Q: What is the target?

A: It is a CsgD-family DNA-binding transcriptional regulator from Aquisalimonas, possibly just one domain of it.

Q: The target sequence is: MVHERRRGQGCRRLRVGGLMKSDWFAGLQREIAAVGDVDQLGAVCERLCEHLKVPYYCFAMRLPTSFVDPALVVFDNYPEPFRDLYVELEGLNMDPVLLGTYEQSAPVYWDEVFAAVSPGSDQARFVEGAVRALGLLSGVSCGYRGARGQFAVLSVASRDDSAGLRRYLRAVAPRVMLAGACLHDSATRLLVEDPAQAVTPRERECLLWCAEGKTARETGELLSITERTVTFHLRNASAKLRVNSRQQAVARAVSLGIIEPRPVTVPTN

The starting binder, an 83-residue minibinder, is: SKKKSPEELKKEADKILIEIADNQQEIYGDAFMEDNPKKKEEFKEFVEEFKKEVPKLSKEEAKEKLNKGSEKIIEEVEEEEEQ

Co-folded model of the target and the binder:
């Protein structure tokens, strides 16, 4: 077997045979899919860490319940003071790992984002405070955005900051990424209301054309219904969304994942 | 707390370093040394000796010794694979 090797940083292929065997992961995937309540989500995260042999996890999901005060659900085994330190050091604004998961779908490696932080910055103070305070020195995180307006992050972490552990985290990152996708699916099923039930299909269609800047008359032409019927649908949607204007209804519908750009299909010739 | 003596803080640091060393032995054997039982045993012996030496070293000295020793053994495995 030929291994690709580079000195220092870069792509290395590691042998993680037992850890990459499909038997344990396929079993874990089925277990995650079968989760019937919220308490079981934490338990499957713990089993993920047992299989990966990485001691810490955090799975967090921001629910689409409010613009200004969205509900946040967190399952973690991080040292207890972490949550207080995160708030105290303004982690929602300063955590370069969290910000990285907003910017990319690929795994975010903590050593890379920490190294990119400017010395003396507020982000540097956050990293020093969280890293020094609790020993969460290395990790990998993956972000997930869903069609229902939710956002989730799965992180796994260690007190070990050695080059060997950082190489290991890269080798297991595909498993972390897939596990997080499975967790995101199950947590969404359990915690996130289906936005399709917030409004009717016709109400959604009217909102979508309104978001495109179409008038009620133009929308009626596009949907083969009267302008009065479009106005009725938009009024009903606004009432269901507890807002007073079409612009507010569109903004709310977009922000909560009730409408979004239609899925792109490959055109048939 | 303010009440923890330097000796208590050292004890806590030593425990953490021992846990890291045990974890490294477990995962690096599988990840880096799966096909190299001689190096796997060498790493096991290194960890056993490290645990005996940890109380005699400062926190910084012990951390450096652990990381340098584990890196050396991993590098030796990689050099052998290049031949």
């Amino acid at each position: 077997m030929v291994h690709e090797r580079r000195r220092g940083q870069g792509c290395r292929r590691l042998r993680v045979g037992g850890l990459m065997k499909s038997d344990w992961f396929a079993g874990l995937q089925r277990e995650i899919a079968a989760v019937g309540d919220v308490d079981q989500l934490g338990a499957v995260c713990e089993r993920l860490c047992e299989h990966l042999k990485v001691p810490y996890y955090c799975f967090a999901m921001r629910l689409p319940t409010s613009f200004v005060d969205p509900a946040l659900v967190v399952f973690d085994n991080y040292p207890e003071p972490f949550r207080d330190l995160y708030v105290e050091l303004e982690g929602l604004n300063m955590d370069p790992v969290l910000l990285g998961t907003y910017e990319q779908s690929a795994p975010v490696y903590w050593d890379e984002v920490f190294a990119a932080v400017s010395p003396g910055s507020d982000q540097a103070r956050f990293v020093e405070g969280a890293v020094r305070a609790l020993g969460l020195l290395s990790g990998v995180s993956c972000g997930y955005r869903g069609a229902r307006g939710q956002f989730a992050v799965l992180s796994v972490a260690s007190r070990d900051d050695s080059a060997g552990l950082r190489r290991y985290l890269r080798a297991v990152a595909p498993r972390v990424m897939l596990a997080g996708a499975c967790l995101h699916d199950s947590a969404t099923r359990l915690l996130v209301e289906d936005p399709a039930q917030a409004v009717t299909p016709r109400e959604r269609e009217c909102l979508l054309w309104c978001a495109e800047g179409k008038t009620a008359r133009e929308t009626g032409e596009l949907l083969s219904i009267t302008e009065r019927t479009v106005t009725f649908h938009l009024r009903n949607a606004s009432a269901k969304l507890r807002v007073n204007s079409r612009q507010q209804a569109v903004a709310r519908a977009v922000s909560l994942g009730i409408i979004e750009p239609r899925p792109v299909t490959v055109p048939t010739n | 707390s303010k009440k923890k003596s330097p000796e208590e803080l050292k004890k806590e640091a030593d425990k953490i370093l021992i846990e890291i060393a045990d974890n490294q032995q477990e995962i690096y054997g599988d990840a880096f040394m799966e096909d190299n039982p001689k190096k796997k045993e060498e790493f096991k012996e290194f960890v056993e000796e490290f645990k005996k030496e940890v109380p005699k070293l400062s926190k910084e000295e012990a951390k450096e010794k652990l990381n340098k020793g584990s890196e050396k053994i991993i590098e030796e495995v990689e050099e052998e694979e290049e031949q």

Where do they meet?

A: The binder's first helix lies against target Lys53, the Arg159–Ser162 loop and a helix bearing Gly164, Arg167 and Tyr168. All structures and binding outcomes here are computed, not measured.

Q: The first trial is Q24R, in the binder's first helix. What happens?

A: Gln24 rests against target Asp160 and hydrogen-bonds to it. With arginine, predicted affinity rises. The binder shifts and Arg24 forms a salt bridge with Asp160, so charge pairing probably helps. This becomes the parent sequence.

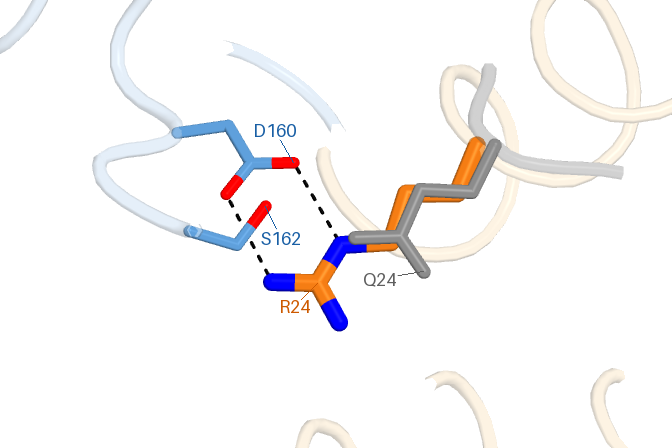
Q24R beside target Asp160 and Ser162, with the old side chain gray, the new one orange and target residues blue. Dashes in these pictures mark polar contacts in a single prediction; only those that persist from model to model count as bonds in the text.

Q: What about Y28R and F32M in that helix, with I74R and E78K in the third?

A: Binder Tyr28 hydrogen-bonds to target Ser162, and both it and Phe32 touch Gly164. Target Arg167 meets Phe32, grazes Ile74 and pairs with Glu78. The variant ranks far worse and is dropped. No reliable pose emerges. Added positive charge near Arg167 may repel it, but no mutation is isolated.

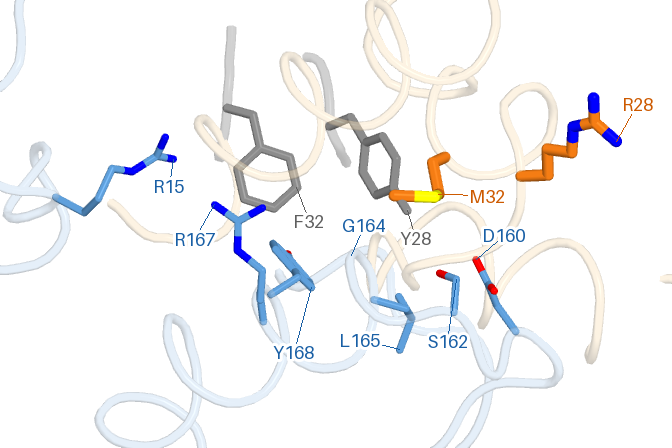
Y28R and F32M laid onto the parent's pose, near target Ser162, Gly164 and Arg167.

Q: And F32A alone?

A: Phe32 lies against target Gly164 and Arg167. Without its ring, predicted affinity is about the same, and the parent stays. Ala32 only grazes target Arg15. The binder shifts, losing some contacts while its Glu19 and Tyr28 reach target Tyr56 and Leu14, respectively, which may compensate.

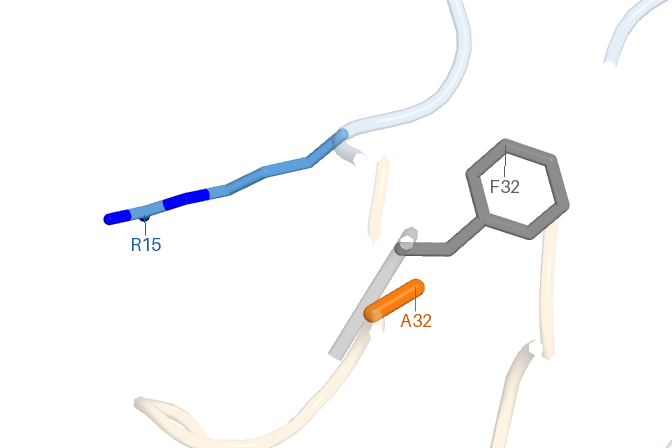
F32A near target Arg15, with the old binder laid onto the new pose.

Q: What does A31Y do next door?

A: Ala31 touches target Tyr168. The variant is predicted to bind better and becomes the parent sequence. Tyr31 keeps that contact and reaches target Ala171, probably covering nonpolar surface that a methyl group cannot.

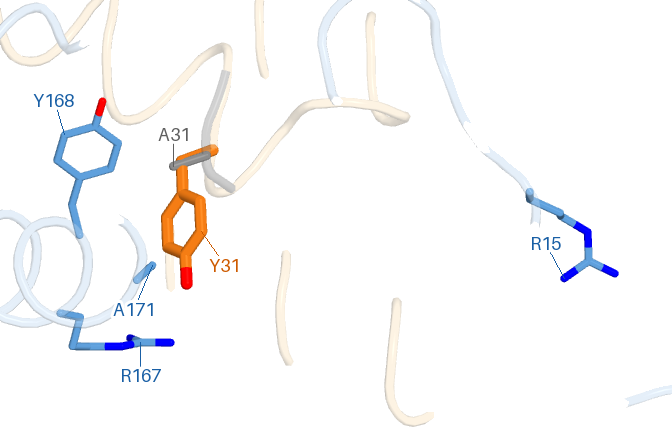
A31Y with target Arg15, Arg167, Tyr168 and Ala171.

Q: How about E26D, G29N and F32W, plus E45K in the second helix?

A: Glu26 leans on target Lys53 and Phe32 on Gly164 and Arg167, while Gly29 and Glu45 make no lasting contact. Predicted affinity is higher, and all four enter the parent sequence.

Trp32 adds target Tyr168 to the old ring's contacts, Asp26 only brushes Lys53, and Asn29 and Lys45 stay clear. Binder Glu19 gains a salt bridge to Arg159, and Arg24 replaces Tyr28 in bonding to Ser162. Tyr28 also loses Gly164 and Leu165. The larger ring may help, but the credit cannot be divided.

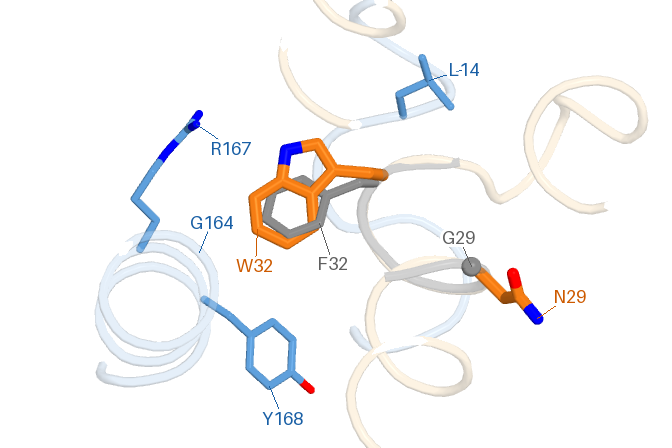
F32W and G29N with target Gly164, Arg167 and Tyr168, the old binder laid onto the new pose.

Q: What follows from R24L?

A: Arg24 lies along target Asp160, pairs with its charge and hydrogen-bonds to Ser162. Predicted affinity falls sharply, so arginine stays. Leucine can form neither bond and only skims that loop, while binder Trp32 and Glu34 also lose contacts. This spot seems to need a polar partner, preferably positive.

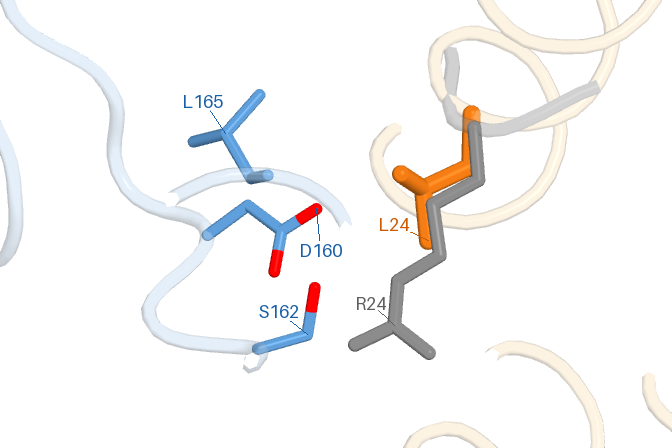
R24L beside target Asp160, Ser162 and Leu165.

Q: And M33Y, in the loop after the first helix?

A: Met33 has no persistent contact with the target. The variant ranks worse and is set aside. Tyr33 makes none either, but the binder shifts and Trp32 loses target Tyr168, suggesting an indirect effect.

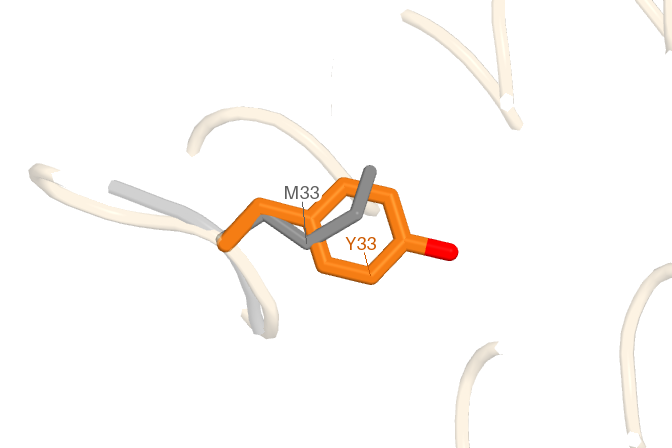
M33Y, the old binder laid onto the new pose, with no target residue near enough to draw.

Q: What about D35E, in the same loop?

A: Asp35 has no regular target partner. Predicted affinity hardly changes, so the parent stands. Glu35 just grazes target His3 and Arg5, apparently too lightly to matter.

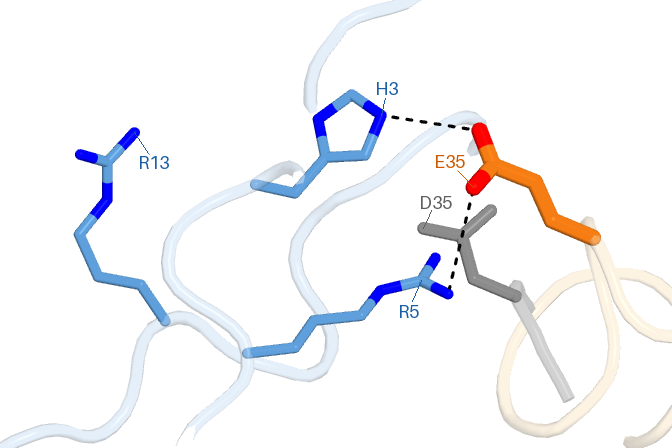
D35E with target His3, Arg5 and Arg13.

Q: Suppose N23E, D30G, D35N and E78Q come together?

A: Binder Asn23 hydrogen-bonds to the backbone of target Lys53, Asp30 pairs with that lysine's charge, and Glu78 pairs with Arg167. Asp35 is free. This variant is predicted to bind far worse and is discarded. It has no dependable pose. Removing those charged partners could explain it, as could glycine loosening the helix.

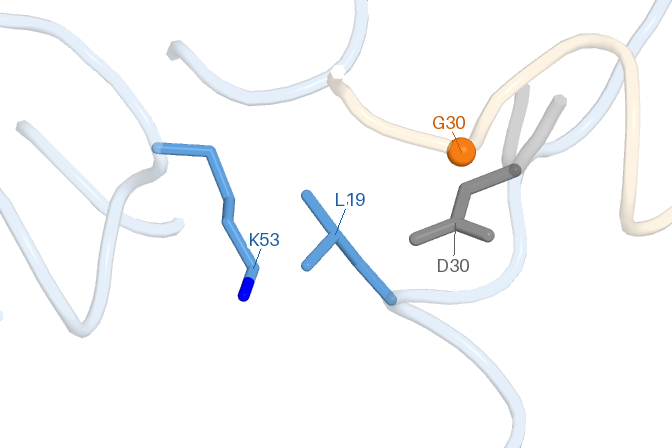
D30G beside target Leu19 and Lys53.

Q: What does the loop mutation E34D do?

A: Glu34 touches target Gly17 and hydrogen-bonds to the Gly18 backbone. The variant ranks about level, and the parent is kept. The shorter Asp34 only brushes Val16 and Gly17, and binder Glu19 loses its bridge to Arg159. Neither bond appears essential.

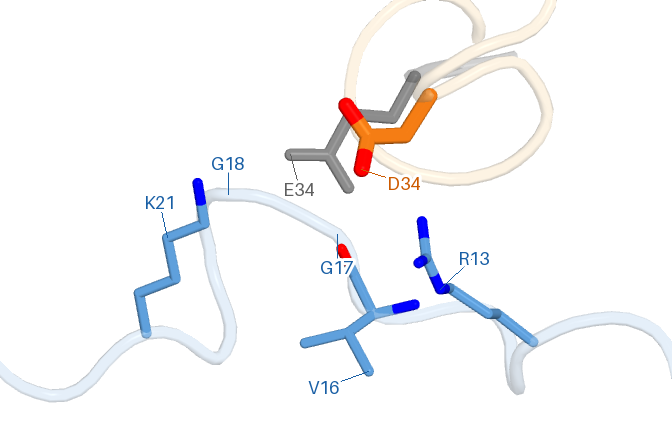
E34D with target Val16, Gly17 and Gly18.

Q: And E34D combined with I20V, E78I and Q83W?

A: Besides Glu34's contacts, binder Ile20 rests on target Arg159 and Asp160, and Glu78 pairs with Arg167. The terminal Gln83 is unengaged. Predicted affinity is much lower, so none is adopted.

Val20 keeps its partners and Asp34 touches Gly17, but Ile78 cannot form a salt bridge, and Trp83 merely grazes target Arg6. Arg24's hold loosens and Glu19's bridge goes. Since E34D alone is tolerated, the other mutations or their combination are likelier causes.

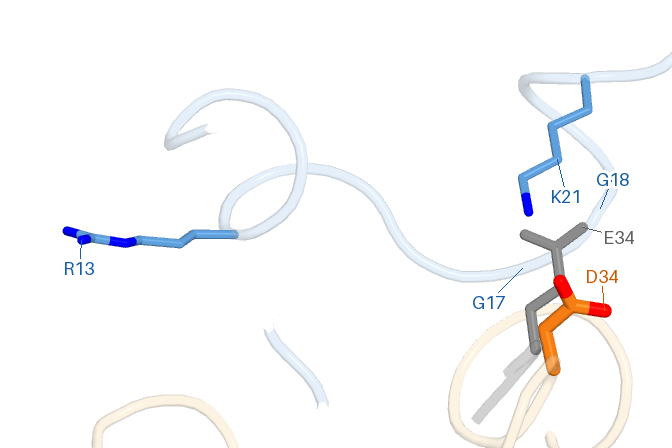
E34D with target Arg13, Gly17, Gly18 and Lys21.

Q: What about E19D, I20W, Y31F and E34H?

A: Binder Glu19 and Ile20 engage target Arg159, with Ile20 also on Asp160. Tyr31 covers Val16, Tyr168 and Ala171, and Glu34 meets Gly17 and Gly18. The variant ranks far worse and is dropped.

The binder shifts, Asp19, Trp20 and Phe31 make no lasting contact, and His34 only skims target Arg15. Arg24 and Asp30 lose contacts too. Tryptophan may be too bulky at position 20, though that is not isolated.

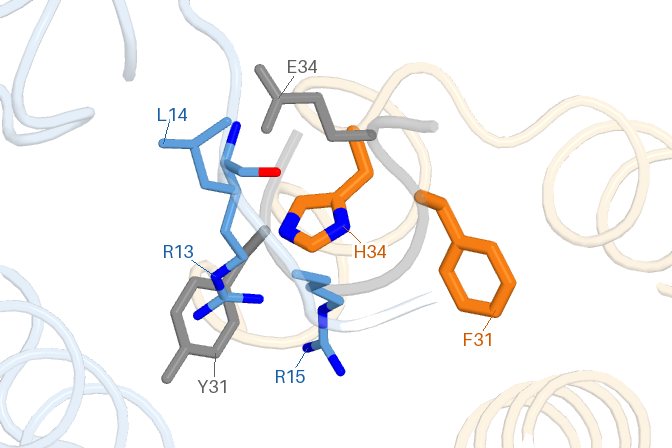
Y31F and E34H near target Arg13, Leu14 and Arg15, the old binder laid onto the new pose.

Q: How do R24S, I27W, D30V and E81F fare?

A: Arg24 holds target Asp160 and Ser162, Ile27 touches Lys53 and Tyr168, and Asp30 pairs with Lys53. Glu81, in the third helix, is free. Predicted affinity falls steeply, and the parent stays.

In a shifted pose, Trp27 meets target Gly164, Leu165 and Tyr168, Val30 meets Leu19, Lys53 and Tyr168, and Phe81 reaches Leu14. Ser24 scarcely reaches Asp160, and Trp32 loses Gly164 and Arg167. The new nonpolar contacts apparently cannot replace the lost charge pairs and packing.

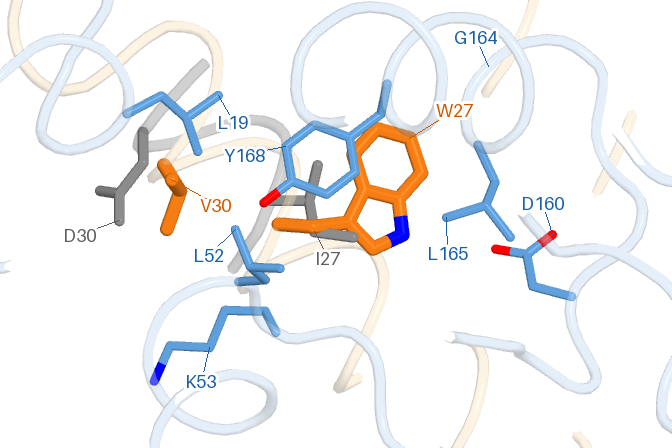
I27W and D30V with target Leu19, Lys53, Leu165 and Tyr168.

Q: And D30W alone?

A: Asp30 forms the salt bridge with target Lys53. The variant is predicted to bind far worse and is not kept. No trustworthy pose results, so lost charge and added bulk are both possible causes. The glycine and valine variants also lack this charge, but carry other mutations.

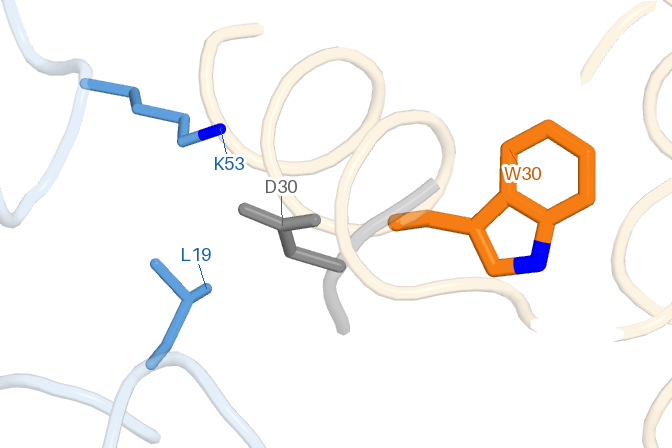
D30W laid onto the parent's pose, beside target Leu19 and Lys53.

Q: What about Y31F alone?

A: Tyr31 lies against target Val16, Tyr168 and Ala171. Predicted affinity is essentially unchanged, so tyrosine stays. Phe31 keeps those contacts and adds Arg15, suggesting that the ring matters more than the hydroxyl.

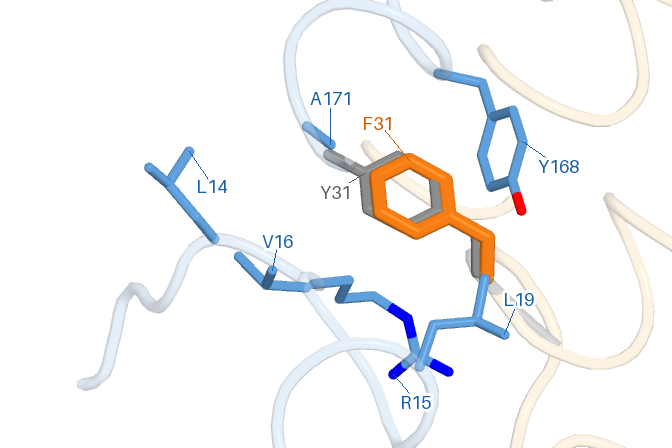
Y31F with target Arg15, Val16, Tyr168 and Ala171.

Q: Which design is best overall?

A: The one carrying Q24R, E26D, G29N, A31Y, F32W and E45K. It ranks far better than the start, with a confidently predicted interface.

Its sequence is: SKKKSPEELKKEADKILIEIADNRQDIYNDYWMEDNPKKKEEFKKFVEEFKKEVPKLSKEEAKEKLNKGSEKIIEEVEEEEEQ

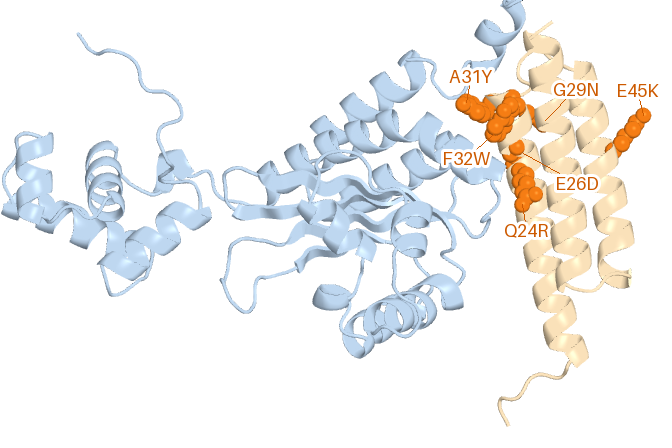
The final complex, target pale blue and binder pale orange, with side chains that differ from the start as orange spheres.

Q: What does this target want from a binder?

A: The predictions favor arginine at binder position 24 for target Asp160 and Ser162, aspartate at 30 for Lys53, and tyrosine or phenylalanine at 31 against Val16, Tyr168 and Ala171.

Less certain, because they change only in groups, are Ile20 on the Arg159 loop, Asn23 at the Lys53 backbone, Ile27 against Lys53 and Tyr168, and Glu78 opposite Arg167. Trp32 fits beside Tyr168, though an earlier parent tolerates alanine there, and positions 34 and 35 accept either acidic residue.

The predictions disfavor leucine at 24, tryptophan at 30, tyrosine at 33 and, more tentatively, trading salt bridges for nonpolar contacts or placing positive charge near target Arg167.